Engineer: Which surface of the target does this minibinder cover?

The target, a thioredoxin family protein from Cyanophyceae: MMAMADLSWPALTLITRQGCCLCEGLQERLEALDPAPPLQCVDVDGDAQLQARFGLEVPVLMTASGEVLARVPPRLSGDRLADWLQRSLNSSNSA

The starting binder: SLRRRFRRLAREGLRSPEAAREFERAFARVPGAERVFRAALRARSPRELRRLQERMRRLFLAAGLAREVSHVNAFFDLLREIHFNSPESD

Analyst: It covers a patch of loops and adjoining helix, where leucine, valine, proline and cysteine lie among charged residues, mostly arginines. All structures and binding changes here are computed rather than measured, reflecting how a structure prediction model rates each variant's interface.

Engineer: What does leucine 78 to tyrosine do, in the binder's fifth helix?

Analyst: The candidate ranks far lower. Leu78 rests against target Pro74 and Arg75, whereas the tyrosine version cannot be placed reliably. The larger ring may fit poorly in this sequence context.

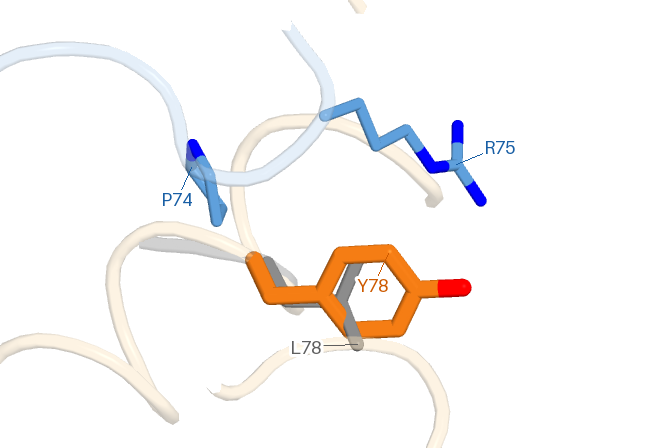
Leucine 78 to tyrosine, overlaid on the parent's pose, with the old side chain gray, the new one orange, and target Pro74 and Arg75 blue. Dashes in these pictures mark polar contacts in a single prediction; some don't hold up in repeat predictions, and the text doesn't count them.

Engineer: And serine 70 to threonine with leucine 78 to phenylalanine, in the same helix?

Analyst: Binding is predicted to be much weaker. Ser70 lies against target Val58 and hydrogen bonds to its backbone. Both replacements add bulk, and the binding position becomes uncertain, but neither can be blamed alone.

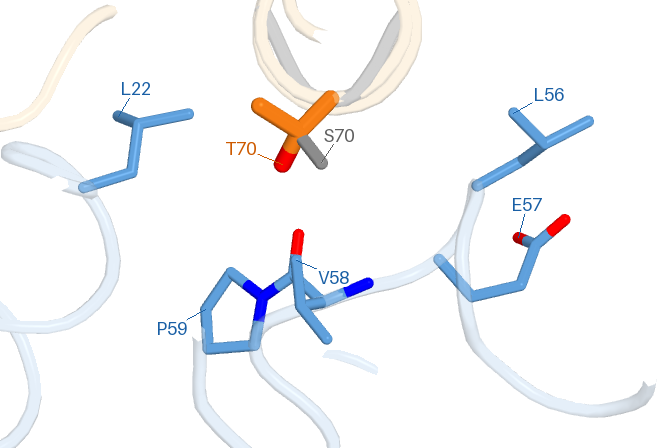
Serine 70 to threonine, overlaid on the parent's pose, near target Leu56, Glu57 and Val58.

Engineer: What about glutamate 88 to alanine, in the tail?

Analyst: The predicted effect is strongly negative. Glu88 has no lasting contact with the target, so the contacts do not explain why this candidate lacks a dependable pose.

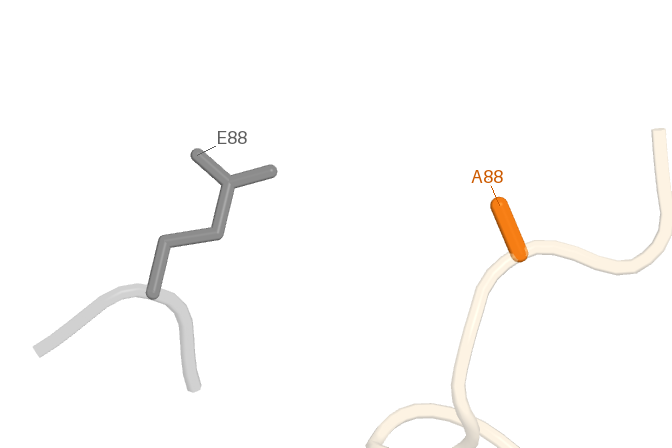
Glutamate 88 to alanine, overlaid on the parent's pose, with no target residue close enough to draw.

Engineer: Arginine 15 to methionine, in the loop after the first helix?

Analyst: It ranks lower. Arg15 sits near the like charge of target Arg29, but also packs against it and Pro74, and hydrogen bonds to the Pro74 backbone. Methionine removes the repulsion yet leaves the placement unsure, so neutralizing this position seems insufficient.

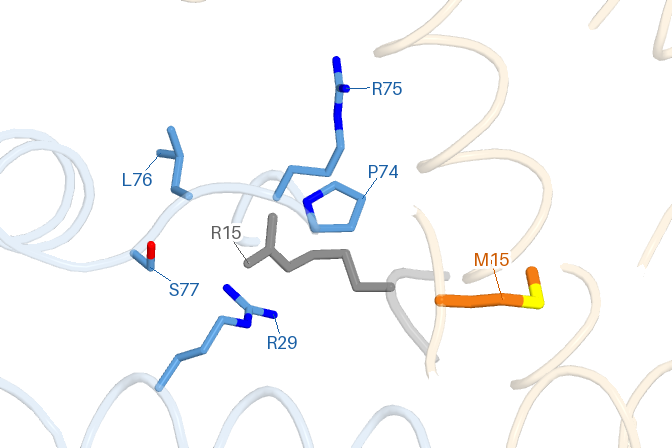
Arginine 15 to methionine, near target Arg29, Pro74 and Arg75.

Engineer: How does aspartate 90 to glutamine fare, at the chain's end?

Analyst: The modelled interaction gets much weaker. Asp90 forms a salt bridge with target Arg87, which a neutral amide cannot reproduce, and no clear arrangement emerges.

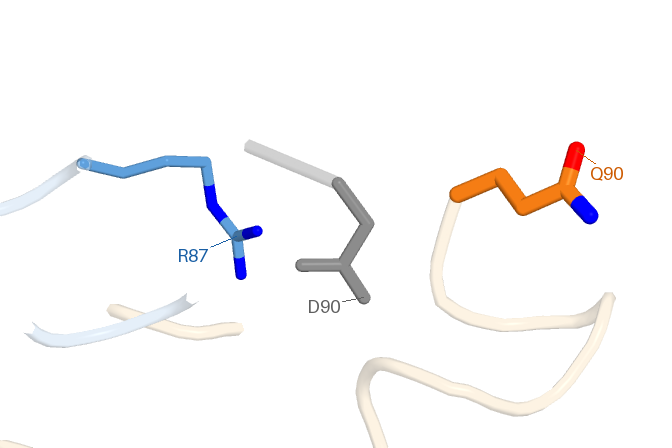
Aspartate 90 to glutamine, overlaid on the parent's pose, beside target Arg87.

Engineer: And aspartate 90 to isoleucine?

Analyst: That ranks lower than the parent sequence, though less severely. The pose is again doubtful. Polar and nonpolar replacements both lose ground, suggesting that the charge matters in the starting binder.

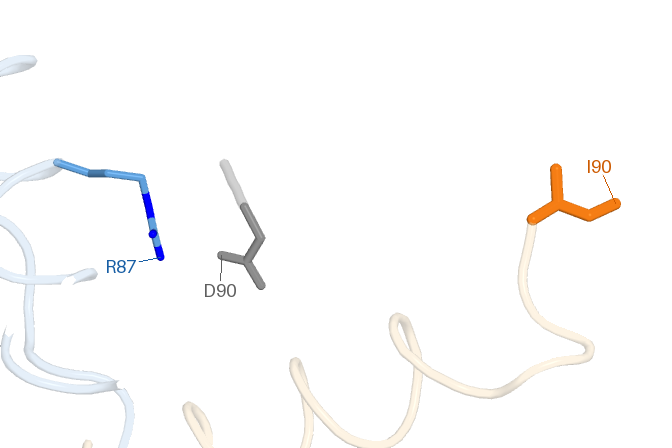
Aspartate 90 to isoleucine, overlaid on the parent's pose, beside target Arg87.

Engineer: What of glutamate 12 to threonine in the first helix, with aspartate 77 to glutamate in the fifth?

Analyst: Together they are predicted to destabilize the complex greatly. Glu12 pairs with target Arg75, while Asp77 pairs with target Arg71 and touches Pro74. The candidate has no trustworthy pose; removing one charge or extending the other could be responsible.

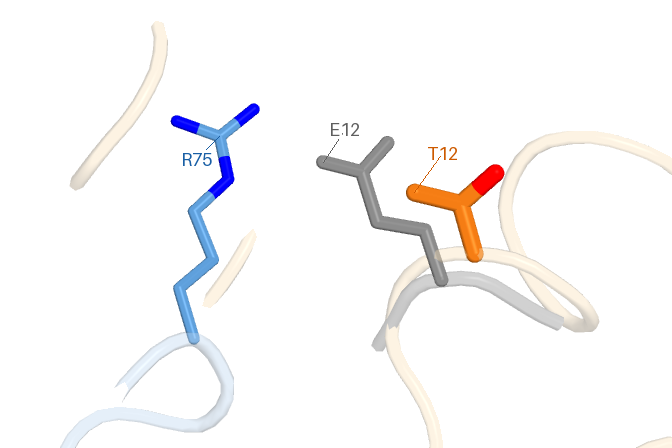
Glutamate 12 to threonine, overlaid on the parent's pose, beside target Arg75.

Engineer: Isoleucine 82 to glutamine, further along the fifth helix?

Analyst: It ranks much lower. Ile82 only grazes target Arg75, which hardly explains the uncertain placement with glutamine. The starting binder remains the parent sequence.

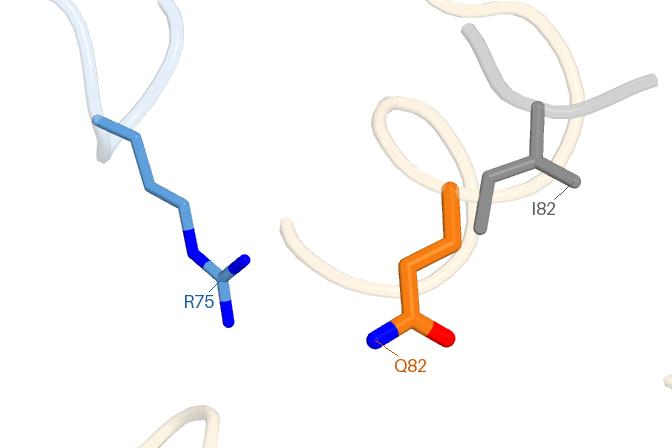
Isoleucine 82 to glutamine, beside target Arg75.

Engineer: What about arginine 15 to glycine, with glutamate 18 to arginine in the second helix?

Analyst: This candidate is predicted to bind more tightly and becomes the parent sequence. Gly15 gives up the arginine's steady contacts, along with its repulsion from target Arg29. Arg18 lies against target Cys21, as the glutamate did. Relocating the positive charge may help, but the two replacements' contributions cannot be separated.

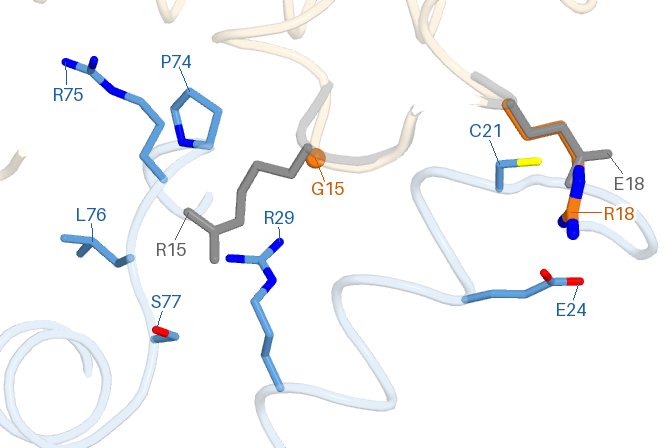
Arginine 15 to glycine and glutamate 18 to arginine, near target Cys21, Glu24, Arg29 and Pro74.

Engineer: On that parent, aspartate 77 to phenylalanine?

Analyst: Predicted binding is far weaker. An aromatic ring cannot replace the salt bridge to target Arg71, which plausibly explains why the binder finds no definite position.

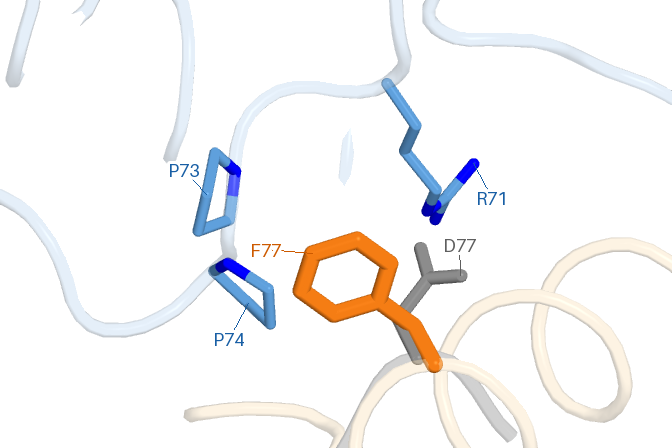
Aspartate 77 to phenylalanine, near target Arg71, Pro73 and Pro74.

Engineer: Arginine 67 to asparagine in the fifth helix, together with glutamate 88 to alanine?

Analyst: The predicted effect is positive, and both carry forward. Arg67 sits close to target Arg17, positive against positive, whereas neutral Asn67 just brushes it. Ala88 makes no steady contact. Elsewhere, binder Ala19 meets target Cys21, and binder Ala74 moves from target Leu22 to Pro74. Binder Glu12 loses its salt bridge, and Asp77 its contact with target Pro74. Relief of repulsion is a reasonable inference, though no candidate isolates it.

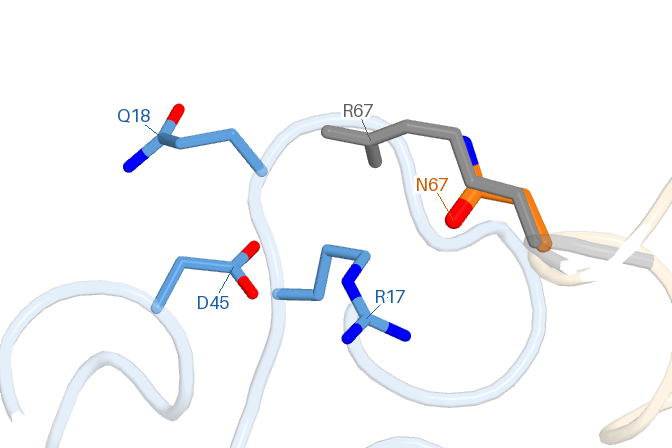
Arginine 67 to asparagine, near target Arg17, Gln18 and Asp45.

Engineer: Glycine 13 to alanine, in the first helix?

Analyst: The modelled interaction weakens sharply. Gly13 skims target Pro74, and alanine adds only a faint touch on target Leu22. Those contacts do not account for so large a drop.

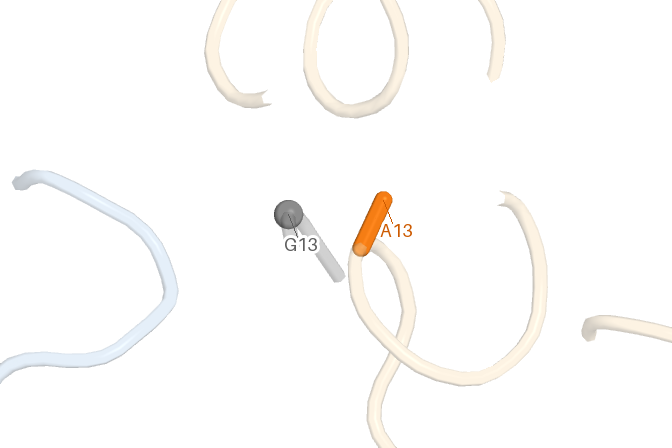
Glycine 13 to alanine, with no target residue close enough to draw.

Engineer: And glycine 15 to threonine with aspartate 77 to tryptophan?

Analyst: The pair ranks far lower. Gly15 has only a glancing contact with target Pro74, while Asp77 holds target Arg71. With both replaced, the pose is unreliable. Losing the acid is a likely cause, although threonine may contribute.

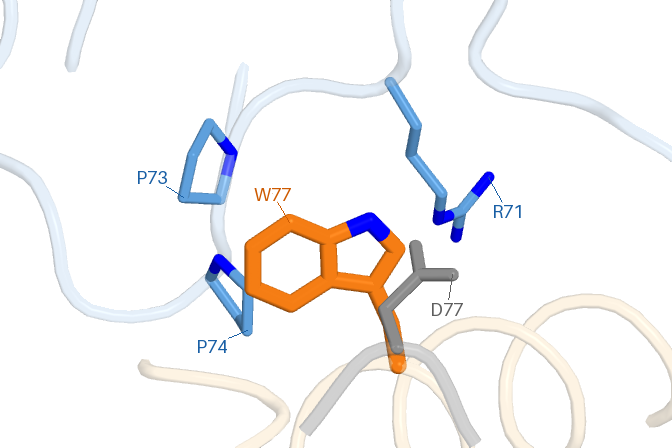
Aspartate 77 to tryptophan, near target Arg71, Pro73 and Pro74.

Engineer: What does leucine 78 to tyrosine do on the current parent?

Analyst: It is predicted to stabilize the complex and joins the parent sequence. Here both leucine and tyrosine only graze target Arg75. Binder Glu22 takes over from Ala19 against target Cys21, and binder Leu14 leaves target Leu22. Position 78 is less closely packed against the target than in the starting binder, which may be why the same ring is now tolerated. Its own contact does not explain the gain.

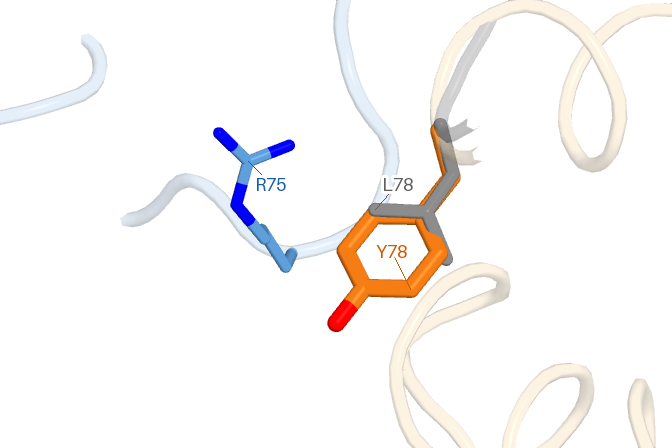
Leucine 78 to tyrosine, beside target Arg75.

Engineer: Glycine 13 to lysine, with glutamate 22 to isoleucine in the second helix?

Analyst: This candidate is predicted to bind more weakly. Lys13 brings a positive charge near target Arg75, while Ile22 keeps the contact with target Cys21. Binder Arg57 trades its hydrogen bond to the target's Leu56 backbone for packing, and binder Asn67 gains one to the target's Gly19 backbone. Since alanine also ranks lower at position 13, losing glycine may matter as well as repulsion, but isoleucine cannot be excluded.

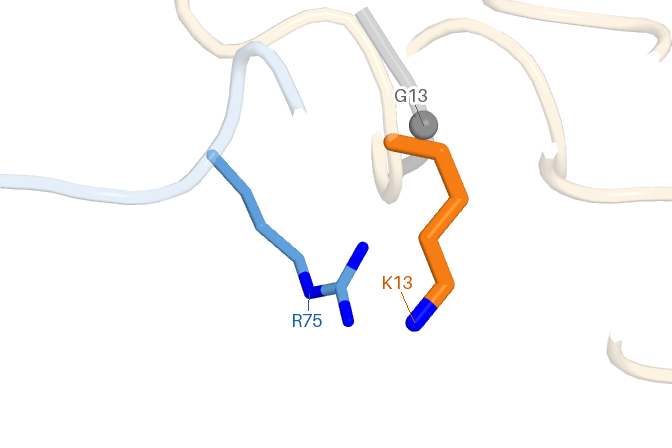
Glycine 13 to lysine, beside target Arg75.

Engineer: And arginine 18 to glutamate with tyrosine 78 to isoleucine?

Analyst: The predicted effect is large and negative. In the parent, Arg18 rests on target Cys21 and forms a salt bridge with target Glu24. Glutamate loses that pairing and scarcely reaches the cysteine. Ile78 packs against target Arg75, and the binder shifts, its fifth helix gaining contact with target Leu22, Pro74 and Arg75. Meanwhile binder Glu22 leaves target Cys21, binder Arg57 loses its backbone hydrogen bond, and binder Asn73 leaves target Arg71. The new packing apparently fails to compensate, though either replacement could drive the loss.

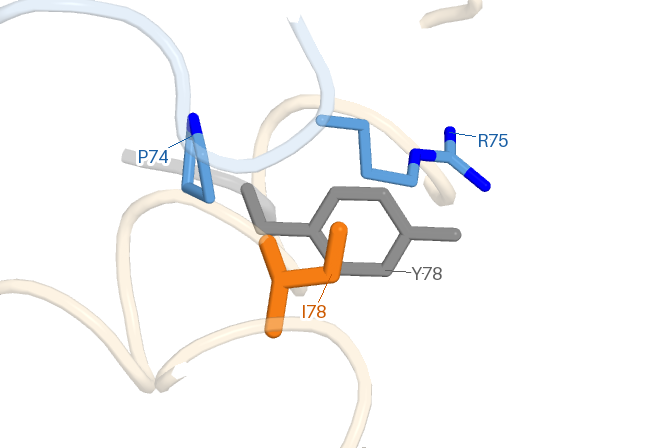
Tyrosine 78 to isoleucine, near target Pro74 and Arg75.

Engineer: Which design ranks highest overall?

Analyst: The one carrying Gly15, Arg18, Asn67, Tyr78 and Ala88. It ranks far higher than the start, and its interface is predicted with confidence.

Its sequence: SLRRRFRRLAREGLGSPRAAREFERAFARVPGAERVFRAALRARSPRELRRLQERMRRLFLAAGLANEVSHVNAFFDYLREIHFNSPASD

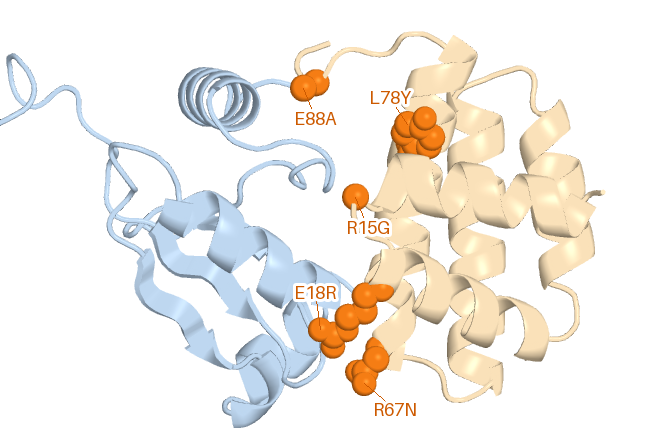
The whole final complex, with the target pale blue, the binder pale orange, and side chains that differ from the start as orange spheres.

Engineer: So what does this target want from a binder?

Analyst: The predictions favor complementary charges around nonpolar packing. Binder Asp77 and Glu81 supply acids for target Arg71 and Arg75, while binder Arg18 and Arg57 pair with target Glu24 and Glu57. Nonpolar Leu61 and Val69 on the binder cover target Leu56, whose backbone hydrogen bonds with binder Arg57 and Asn73. The binder's small Ala74 fits against target Pro74, and its long Arg18 and Glu22 side chains lie against target Cys21.

They also favor keeping glycine at binder position 13 and avoiding bulky aromatics at 77. Positive charges facing target arginines seem best limited, although binder Arg80 remains near target Arg71. At binder position 78, tyrosine is favored only with the other retained replacements present, so it needs judging in the sequence that will carry it.